# Mutating a nanobody against an IclR family regulator

The target is an IclR family transcriptional regulator from Streptomycetaceae, possibly one domain of the full protein. The site spans helices, strands and loops, mixing hydrophobic side chains with several arginines.

Target sequence: MSTASRGREDGLLGSGGPGGGPFGTLRRALRLLEAVDRRPDGATLAELARELTLPQEQVRLLAEELETEGYLVGLDGGWALGGAFTLLGTQHREPMVRARLHHRLEELREELGAAVYFSRYHDGELSVEAVCADEQAPAVHEWADFRATAHASAIGKCLLAQLDHDARLDHLARHPAARLTARTITETDRLLHRLDRQPATVPVLDLQEYSMDTVCAAVPIVAGSTVGCLATSLPVAQAHRLREAAELLAARATPLMLAMAV

Starting nanobody: QVQLQESGGGLVQAGGSLRLSCAASGSIGFIYMRGWYRQAPGKQRELVAAIIGDGRYLYANSVKGRFTISRDNAANTVYLQMNSLKPEDTAVYYCNVITIDDDDDLDLYWGQGTQVTVSS

In silico complex, binder last:
Amino acid sequence: MSTASRGREDGLLGSGGPGGGPFGTLRRALRLLEAVDRRPDGATLAELARELTLPQEQVRLLAEELETEGYLVGLDGGWALGGAFTLLGTQHREPMVRARLHHRLEELREELGAAVYFSRYHDGELSVEAVCADEQAPAVHEWADFRATAHASAIGKCLLAQLDHDARLDHLARHPAARLTARTITETDRLLHRLDRQPATVPVLDLQEYSMDTVCAAVPIVAGSTVGCLATSLPVAQAHRLREAAELLAARATPLMLAMAV
Amino acid sequence: QVQLQESGGGLVQAGGSLRLSCAASGSIGFIYMRGWYRQAPGKQRELVAAIIGDGRYLYANSVKGRFTISRDNAANTVYLQMNSLKPEDTAVYYCNVITIDDDDDLDLYWGQGTQVTVSS
Repeated sequence: MSTASRGREDGLLGSGGPGGGPFGTLRRALRLLEAVDRRPDGATLAELARELTLPQEQVRLLAEELETEGYLVGLDGGWALGGAFTLLGTQHREPMVRARLHHRLEELREELGAAVYFSRYHDGELSVEAVCADEQAPAVHEWADFRATAHASAIGKCLLAQLDHDARLDHLARHPAARLTARTITETDRLLHRLDRQPATVPVLDLQEYSMDTVCAAVPIVAGSTVGCLATSLPVAQAHRLREAAELLAARATPLMLAMAV
Repeated sequence: QVQLQESGGGLVQAGGSLRLSCAASGSIGFIYMRGWYRQAPGKQRELVAAIIGDGRYLYANSVKGRFTISRDNAANTVYLQMNSLKPEDTAVYYCNVITIDDDDDLDLYWGQGTQVTVSS
């Protein structure tokens, strides 16, 4: 009598196929989601197959089904957590996302050796949502209100560059471009021209425009329907590090955006 | 591309002086910052003195009053006059130029370094 030793066909209770017991596919899908969640930059097929000890073809099929259900989203070369994961979060979603964001920013701060900022533009105003810094990598001193001086900061210029022309004009009408340093751009036409020219793939720089003591870089992050950015700052004596820091920011922007379940 | 040639290093007694030179050649864009960094054995590279594109000067606190940075724009050369040298000034000194291109990308250029050794 041939038992169903290689796999019983009875739905929830019987499967003798690869992966074991009656909930093997379910467990593998959960492990796949957990593996993707552990990788801030997203996860490649090869990485997932290696971690899960599964054939790449099987991982691909699982990931594609999770993508169809909205729990994963495809990236260049891999996957990250999808929007359906957010729906499971209910009313506690914001604290969990904020904790995850802060953890990712702290990792980035350690990697850069420099202060790191996440900011949004929402309802016509700039908001610095998170700052990670320490004594050896201090944050920029907010001697002038960041909300009122978006024209002068890498954060502010990065956010304004993501707005359409009418929204930029509206912002500048409500927040006239004050001179903070000799390098601050204060003429509206010149500022708008600079924002129009800003390539989406090039980090936005603030070379002593907000403060004579600092240089900063920012890269855009799209967070759902809102406009955001990831930024770093360095003392001006460390300006030689800014290009490499900005490149690292750019490389980490997409994984960070996706870790926020956008 | 920018190429940097440093000169002027050497061995000097404490209290002595040296003058470093750095000549820049090649396709030099907008210069944001140029100057001198140093690296002592086992330490990270640190700023010594720099000229920002608007003409302002930066000096490390440890060299203020003893070192003077200057430039010759016609020769594309920057100088570091080092007076009252101390043994703790012993390091490899690097010329650096930071430029901004039309795409707002920063480019960094370093010289190969010149050894300065200050004996007691």

All structures and binding effects here are computed, not observed. Numbering is sequential along each chain rather than by an antibody scheme. Positions up to 120 below are the nanobody's, and higher ones are the target's. Each variant is built on and compared with the baseline, the best design so far.

## Y32W/R56F/I98S/L106Y

Tyr32 in CDR1 touches the target's Arg183 and Leu207 and hydrogen-bonds to Gln208. Arg56 in CDR2 meets Met212, while in CDR3 Ile98 rests on Ala239 and His240, and Leu106 on Leu205 and Leu242. What happens when all four change?

Prediction: The variant is far less likely to bind, by the model. It has no reliable pose, so no single mutation can be blamed.

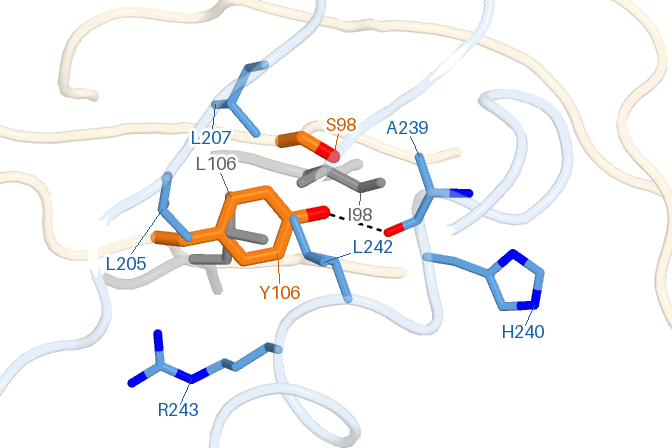
L106Y and I98S near Leu205, Ala239, His240 and Leu242, with old side chains gray, new ones orange and target residues blue. Dashes in these pictures mark polar contacts in a single prediction; the text goes by what most predictions agree on, which may be fewer bonds.

## D54I

Asp54 in CDR2 only grazes the target's Met212. How does hydrophobic isoleucine fare here?

Prediction: Predicted affinity falls sharply, and no dependable pose emerges. So faint a contact does not explain this; perhaps aspartate supports the loop's shape.

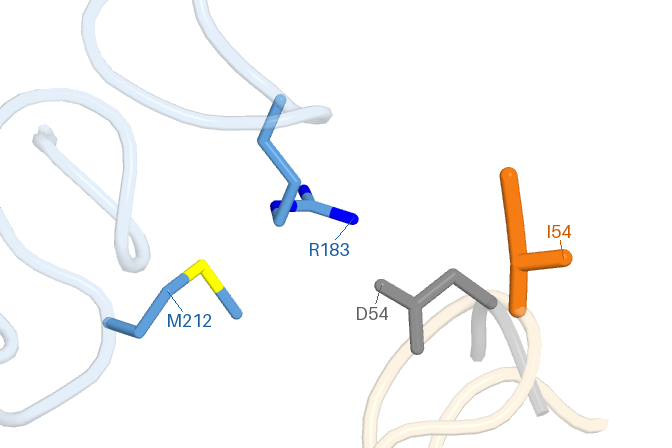
D54I near Arg183 and Met212, with the variant laid onto the baseline's pose.

## G53D

Gly53 in CDR2 has no lasting contact with the target. What does an acidic side chain do?

Prediction: The modelled interaction gets stronger, and G53D joins the baseline. Asp53 forms a salt bridge with the target's Arg183, a likely source of the gain, and Asp105 now touches Val202.

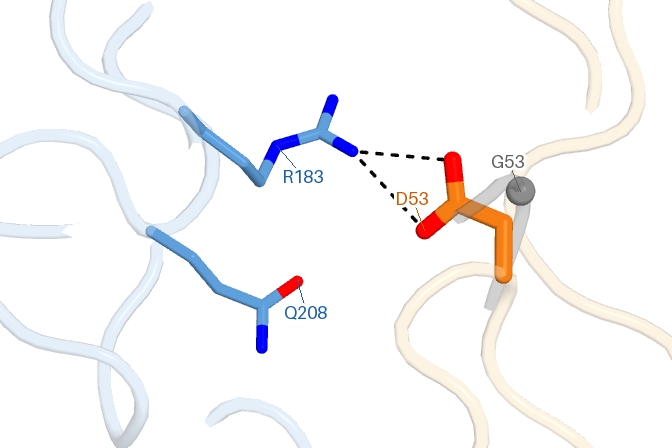
G53D with the target's Arg183 and Gln208.

## Y32W

Tyr32 lies against the target's Arg183, Leu207 and Gln208, hydrogen-bonding to the last. What does tryptophan do on its own?

Prediction: Predicted affinity rises, and Y32W is kept. Trp32 leaves Arg183, retains Leu207 and the Gln208 bond, and reaches Val215, Val236 and Ala239. Its larger ring probably covers this hydrophobic patch better, enough to outweigh the loss of Asp53's salt bridge in this pose.

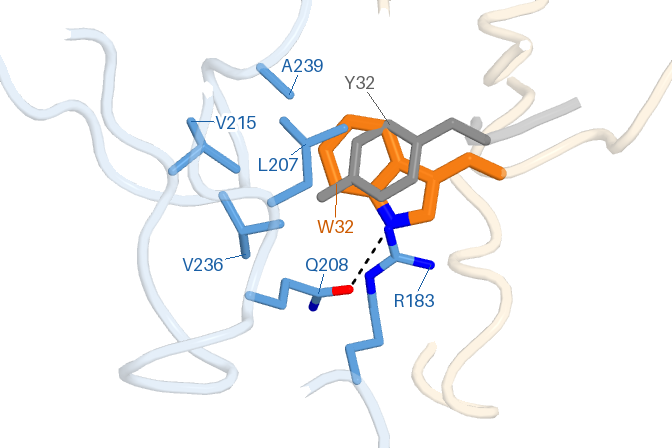
Y32W among Leu207, Gln208, Val215, Val236 and Ala239.

## I52Y

Ile52 in CDR2 sits against the target's Val236. How does an aromatic ring compare?

Prediction: Predicted binding is much weaker. Tyr52 still touches Val236 and Asp53 regains Arg183, but Trp32 loses its Gln208 hydrogen bond and Asp102 its backbone bond to Arg194. The bulkier ring may unsettle the surrounding fit.

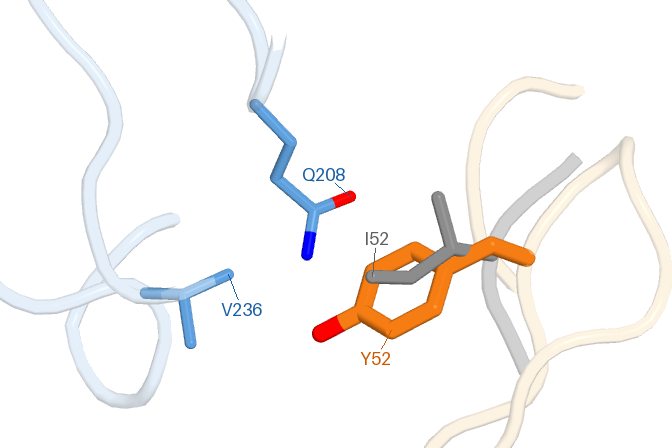
I52Y near Gln208 and Val236, with the old binder laid onto the new pose.

## D102L/D104Y

In CDR3, Asp102 makes a backbone hydrogen bond to the target's Arg194. Asp104 forms a salt bridge with that arginine but lies near the like-charged Glu209. What follows from replacing both acids?

Prediction: The pair is expected to hurt. Leu102 makes no stable contact, and Tyr104 simply leans on Arg194. The larger side chains may shift the loop, though their effects cannot be separated.

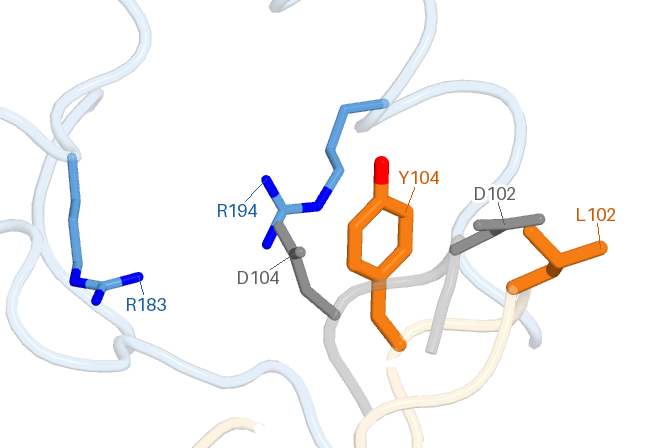
D102L and D104Y with the target's Arg183 and Arg194.

## D103F

Asp103 in CDR3 forms a salt bridge with the target's Arg197. What if phenylalanine takes its place?

Prediction: Predicted affinity is about the same, and the baseline stands. Phe103 lies against Arg197, and Asp102's backbone bond to Arg194 disappears. Ring packing may compensate, or these polar contacts may contribute little.

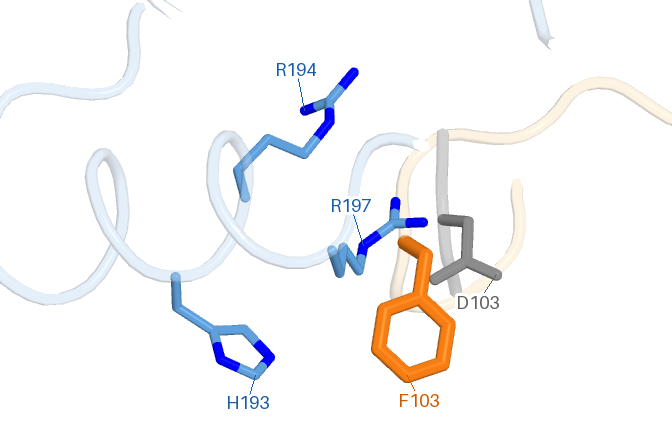
D103F near His193, Arg194 and Arg197.

## D103E

Asp103 pairs with the target's Arg197. Does a longer acid make a difference?

Prediction: The modelled interaction is essentially unchanged, so Asp103 stays. Glu103 keeps the salt bridge. With an acid and a ring both tolerated, this position seems undemanding.

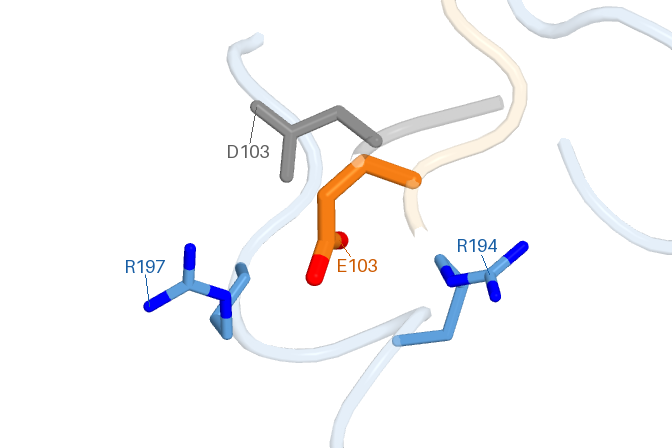
D103E near Arg194 and Arg197.

## R56Y/D104G/D107F/L108N

Arg56 now hydrogen-bonds to the backbone of the target's Met212 and pairs with Asp213. In CDR3, Asp104 bridges to Arg194 near Glu209, Asp107 bridges to Arg243, and Leu108 touches His240. What is the combined effect?

Prediction: The variant is more likely to bind, by the model, and becomes the baseline. Tyr56 rests on Met212, Phe107 lies against Arg243, and Asn108 adds a hydrogen bond to His240's backbone. Gly104 merely brushes Val202 and Leu205, while Trp32 lets go of Gln208. New packing and relief of the Glu209 repulsion may outweigh the lost salt bridges, but no mutation earns individual credit.

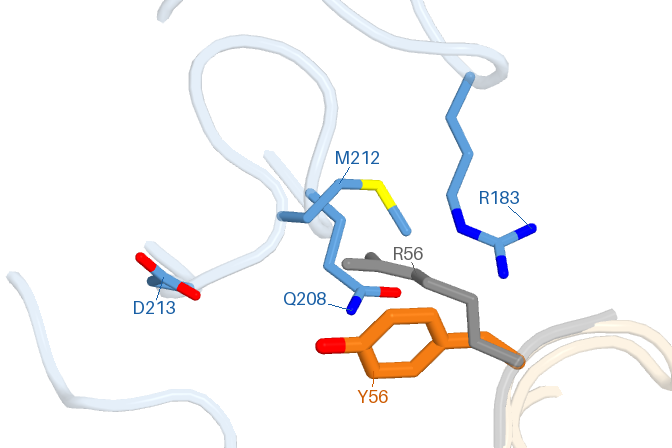
R56Y near Gln208, Met212 and Asp213, with the old binder laid onto the new pose.

## L106W

Leu106 contacts the target's Leu205, Leu207 and Arg243, with a backbone hydrogen bond to Arg243. How does a larger hydrophobic residue do?

Prediction: Predicted affinity drops steeply. Trp106 keeps those contacts and adds Ala239 and Leu242, so the contacts alone do not explain the result. The rigid ring may fit only with strain.

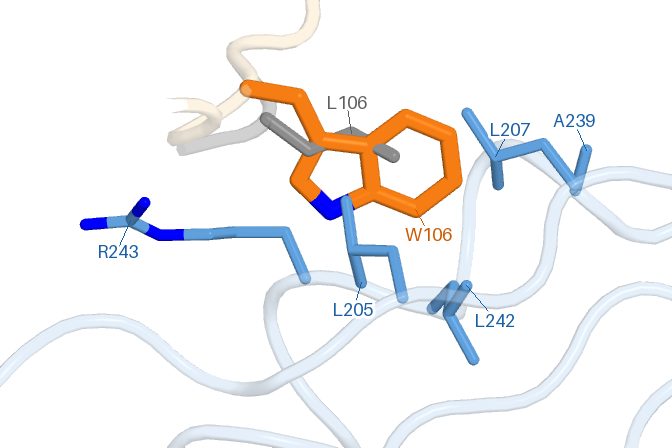
L106W among Leu205, Leu207, Ala239, Leu242 and Arg243.

## D53W/F107E

Asp53 again pairs with the target's Arg183, and Phe107 lies against Arg243. What if the acid becomes a ring and the ring an acid?

Prediction: The modelled interaction gets much weaker. Trp53 hardly reaches Arg183. Glu107 bridges to Arg243, but Asp105 loses its own bridge to that residue. The variant may be giving up useful contacts for little in return, with neither mutation's share known.

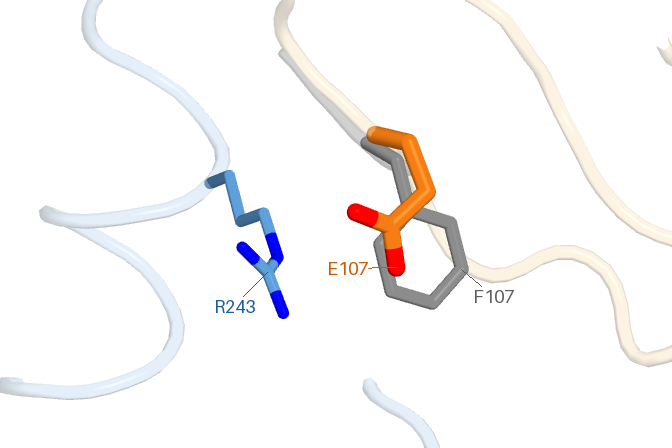
F107E beside the target's Arg243.

## I52L/D53R/I98M/F107P

Ile52 touches the target's Gln208, Asp53 pairs with Arg183, Ile98 meets Ala239, and Phe107 rests on Arg243. How do these four replacements fare?

Prediction: Together they are expected to hurt badly. Leu52 moves to Arg183 and Met98 adds His240, but Arg53 and Pro107 scarcely touch their former partners. Leu106 also loses its backbone bond to Arg243. Like charges at Arg53 and Arg183, and proline's constraint on CDR3, are both plausible causes.

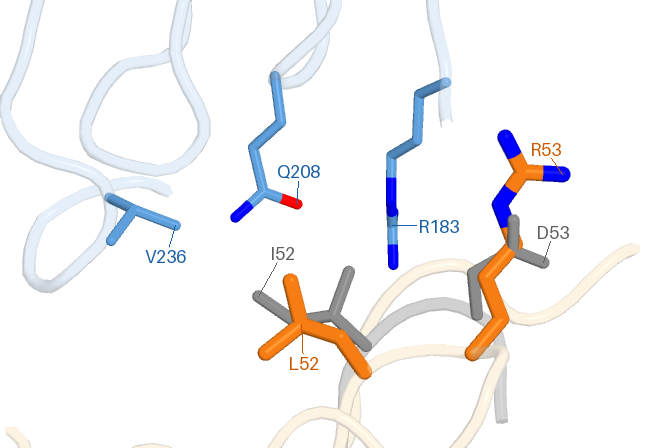
I52L and D53R near Arg183, Gln208 and Val236.

## Y56V/L58F/D105L/L106I

In CDR2, Tyr56 meets the target's Met212, and Leu58 meets Val236 and Ala237. Asp105 touches Val202 and pairs with Arg243, while Leu106 contacts Leu205, Leu207 and Arg243. What do four hydrophobic replacements do?

Prediction: Predicted binding is far weaker. Val56 stays on Met212, Phe58 loses Val236, Leu105 keeps only Val202, and Ile106 trades Leu207 for Leu242. Poorer shape matching is possible, but the cause is not isolated.

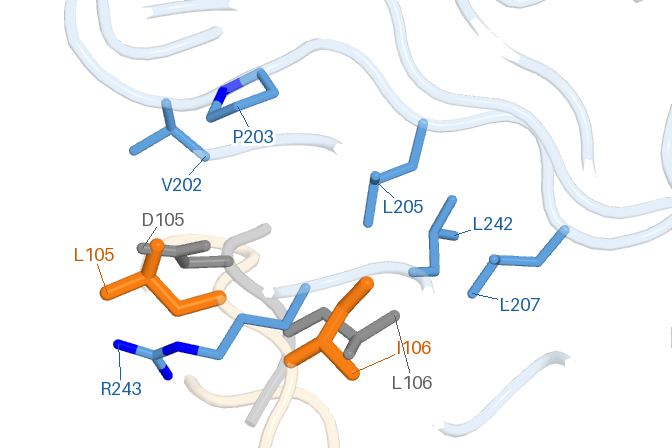
D105L and L106I near Val202, Leu205, Leu207, Leu242 and Arg243.

## M33Q/D105R

Met33 in CDR1 just brushes the target's Ala239. Asp105 touches Val202 and forms a salt bridge with Arg243. What follows from a polar residue at 33 and a charge reversal at 105?

Prediction: The pair is expected to help, and both mutations enter the baseline. Gln33 remains marginal, Arg105 keeps Val202 without the salt bridge, and Leu106 gains Leu242. The gain may be indirect, through better seating of CDR3, and either mutation could be responsible.

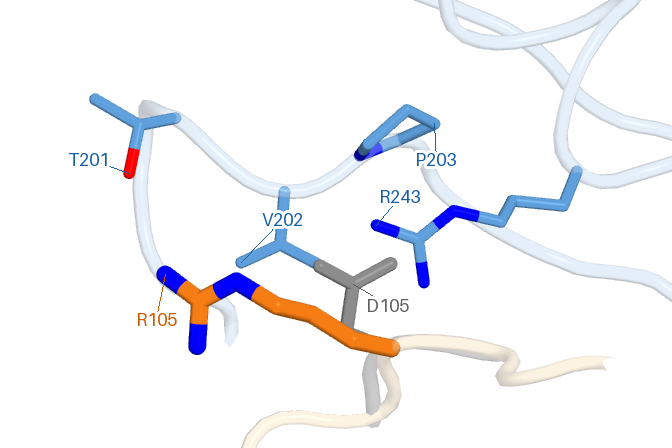
D105R near Thr201, Val202, Pro203 and Arg243.

## L58V

Leu58 rests on the target's Val236. Does a shorter side chain matter?

Prediction: Predicted affinity holds roughly steady, and Leu58 is retained. Val58 only skims Val236, suggesting that this contact contributes little.

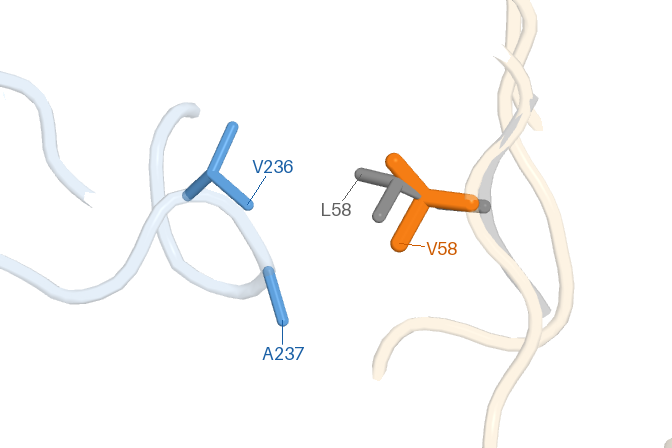
L58V near Val236 and Ala237.

## F107Y

Phe107 lies against the target's Arg243. What does an added hydroxyl do?

Prediction: The variant is about as likely to bind, by the model, so the baseline remains. Tyr107 makes the same contact, which probably depends on the ring they share.

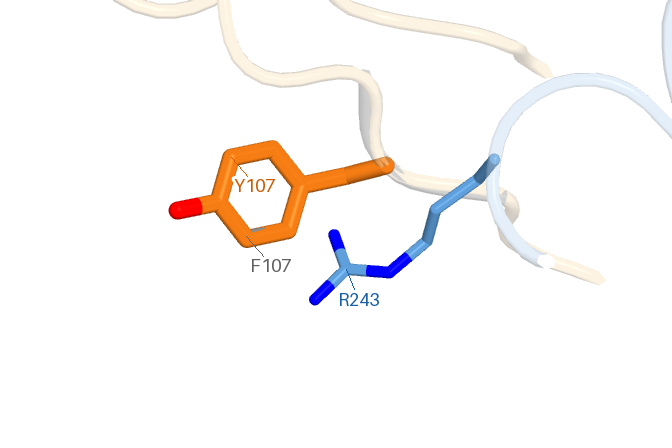
F107Y beside the target's Arg243.

## D54S/L106M

Asp54 has no persistent target contact. Leu106 touches the target's Leu205, Leu242 and Arg243, with a backbone hydrogen bond to Arg243. How do serine and methionine compare?

Prediction: Predicted affinity falls. Ser54 bonds to Gln208 and Met106 keeps the packing partners, but the backbone bond is gone and the pose shifts. Trp32 loses Ala239, and framework Tyr37 loses His240. Either mutation might drive this rearrangement.

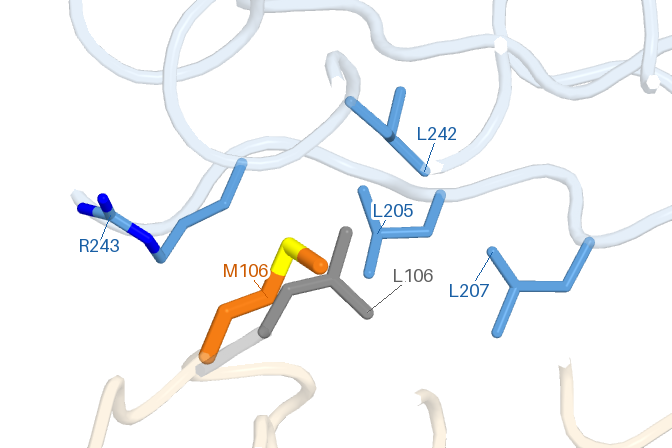
L106M among Leu205, Leu207, Leu242 and Arg243.

## The final design

The best design carries Y32W/M33Q/G53D/R56Y/D104G/D105R/D107F/L108N. Its predicted binding is much stronger than the starting nanobody's, and its interface is modelled with confidence.

Final nanobody: QVQLQESGGGLVQAGGSLRLSCAASGSIGFIWQRGWYRQAPGKQRELVAAIIDDGYYLYANSVKGRFTISRDNAANTVYLQMNSLKPEDTAVYYCNVITIDDDGRLFNYWGQGTQVTVSS

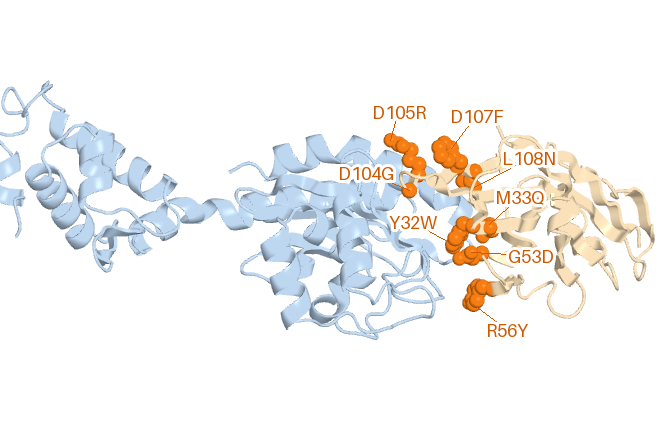
The final complex, with the target pale blue, the binder pale orange and side chains that differ from the start as orange spheres.

## What this target wants

The predictions favor well-fitted hydrophobic contacts. Tryptophan at nanobody position 32 covers the target's Leu207, Val215 and Ala239, supported by Ile98 and Ile100. Leucine at 106 meets Leu205 and Leu242 and bonds through its backbone to Arg243; every variant replacing it has weaker predicted binding, though only tryptophan is tried alone. Tyr37, Ile98, Asn108 and Trp110 surround the target's His240.

At the edges, the predictions favor aspartate at 53 facing Arg183 and are equally content with phenylalanine or tyrosine at 107 against Arg243. Tyr56, Gly104, Arg105, Asn108 and Gln33 have support only in combination, while positions 58 and 103 allow some variation.

The predictions argue against large rings at 52 and 106 and against isoleucine at 54. They also caution against counting on extra contacts or salt bridges, since some variants that add them fare worse and some that shed them fare better.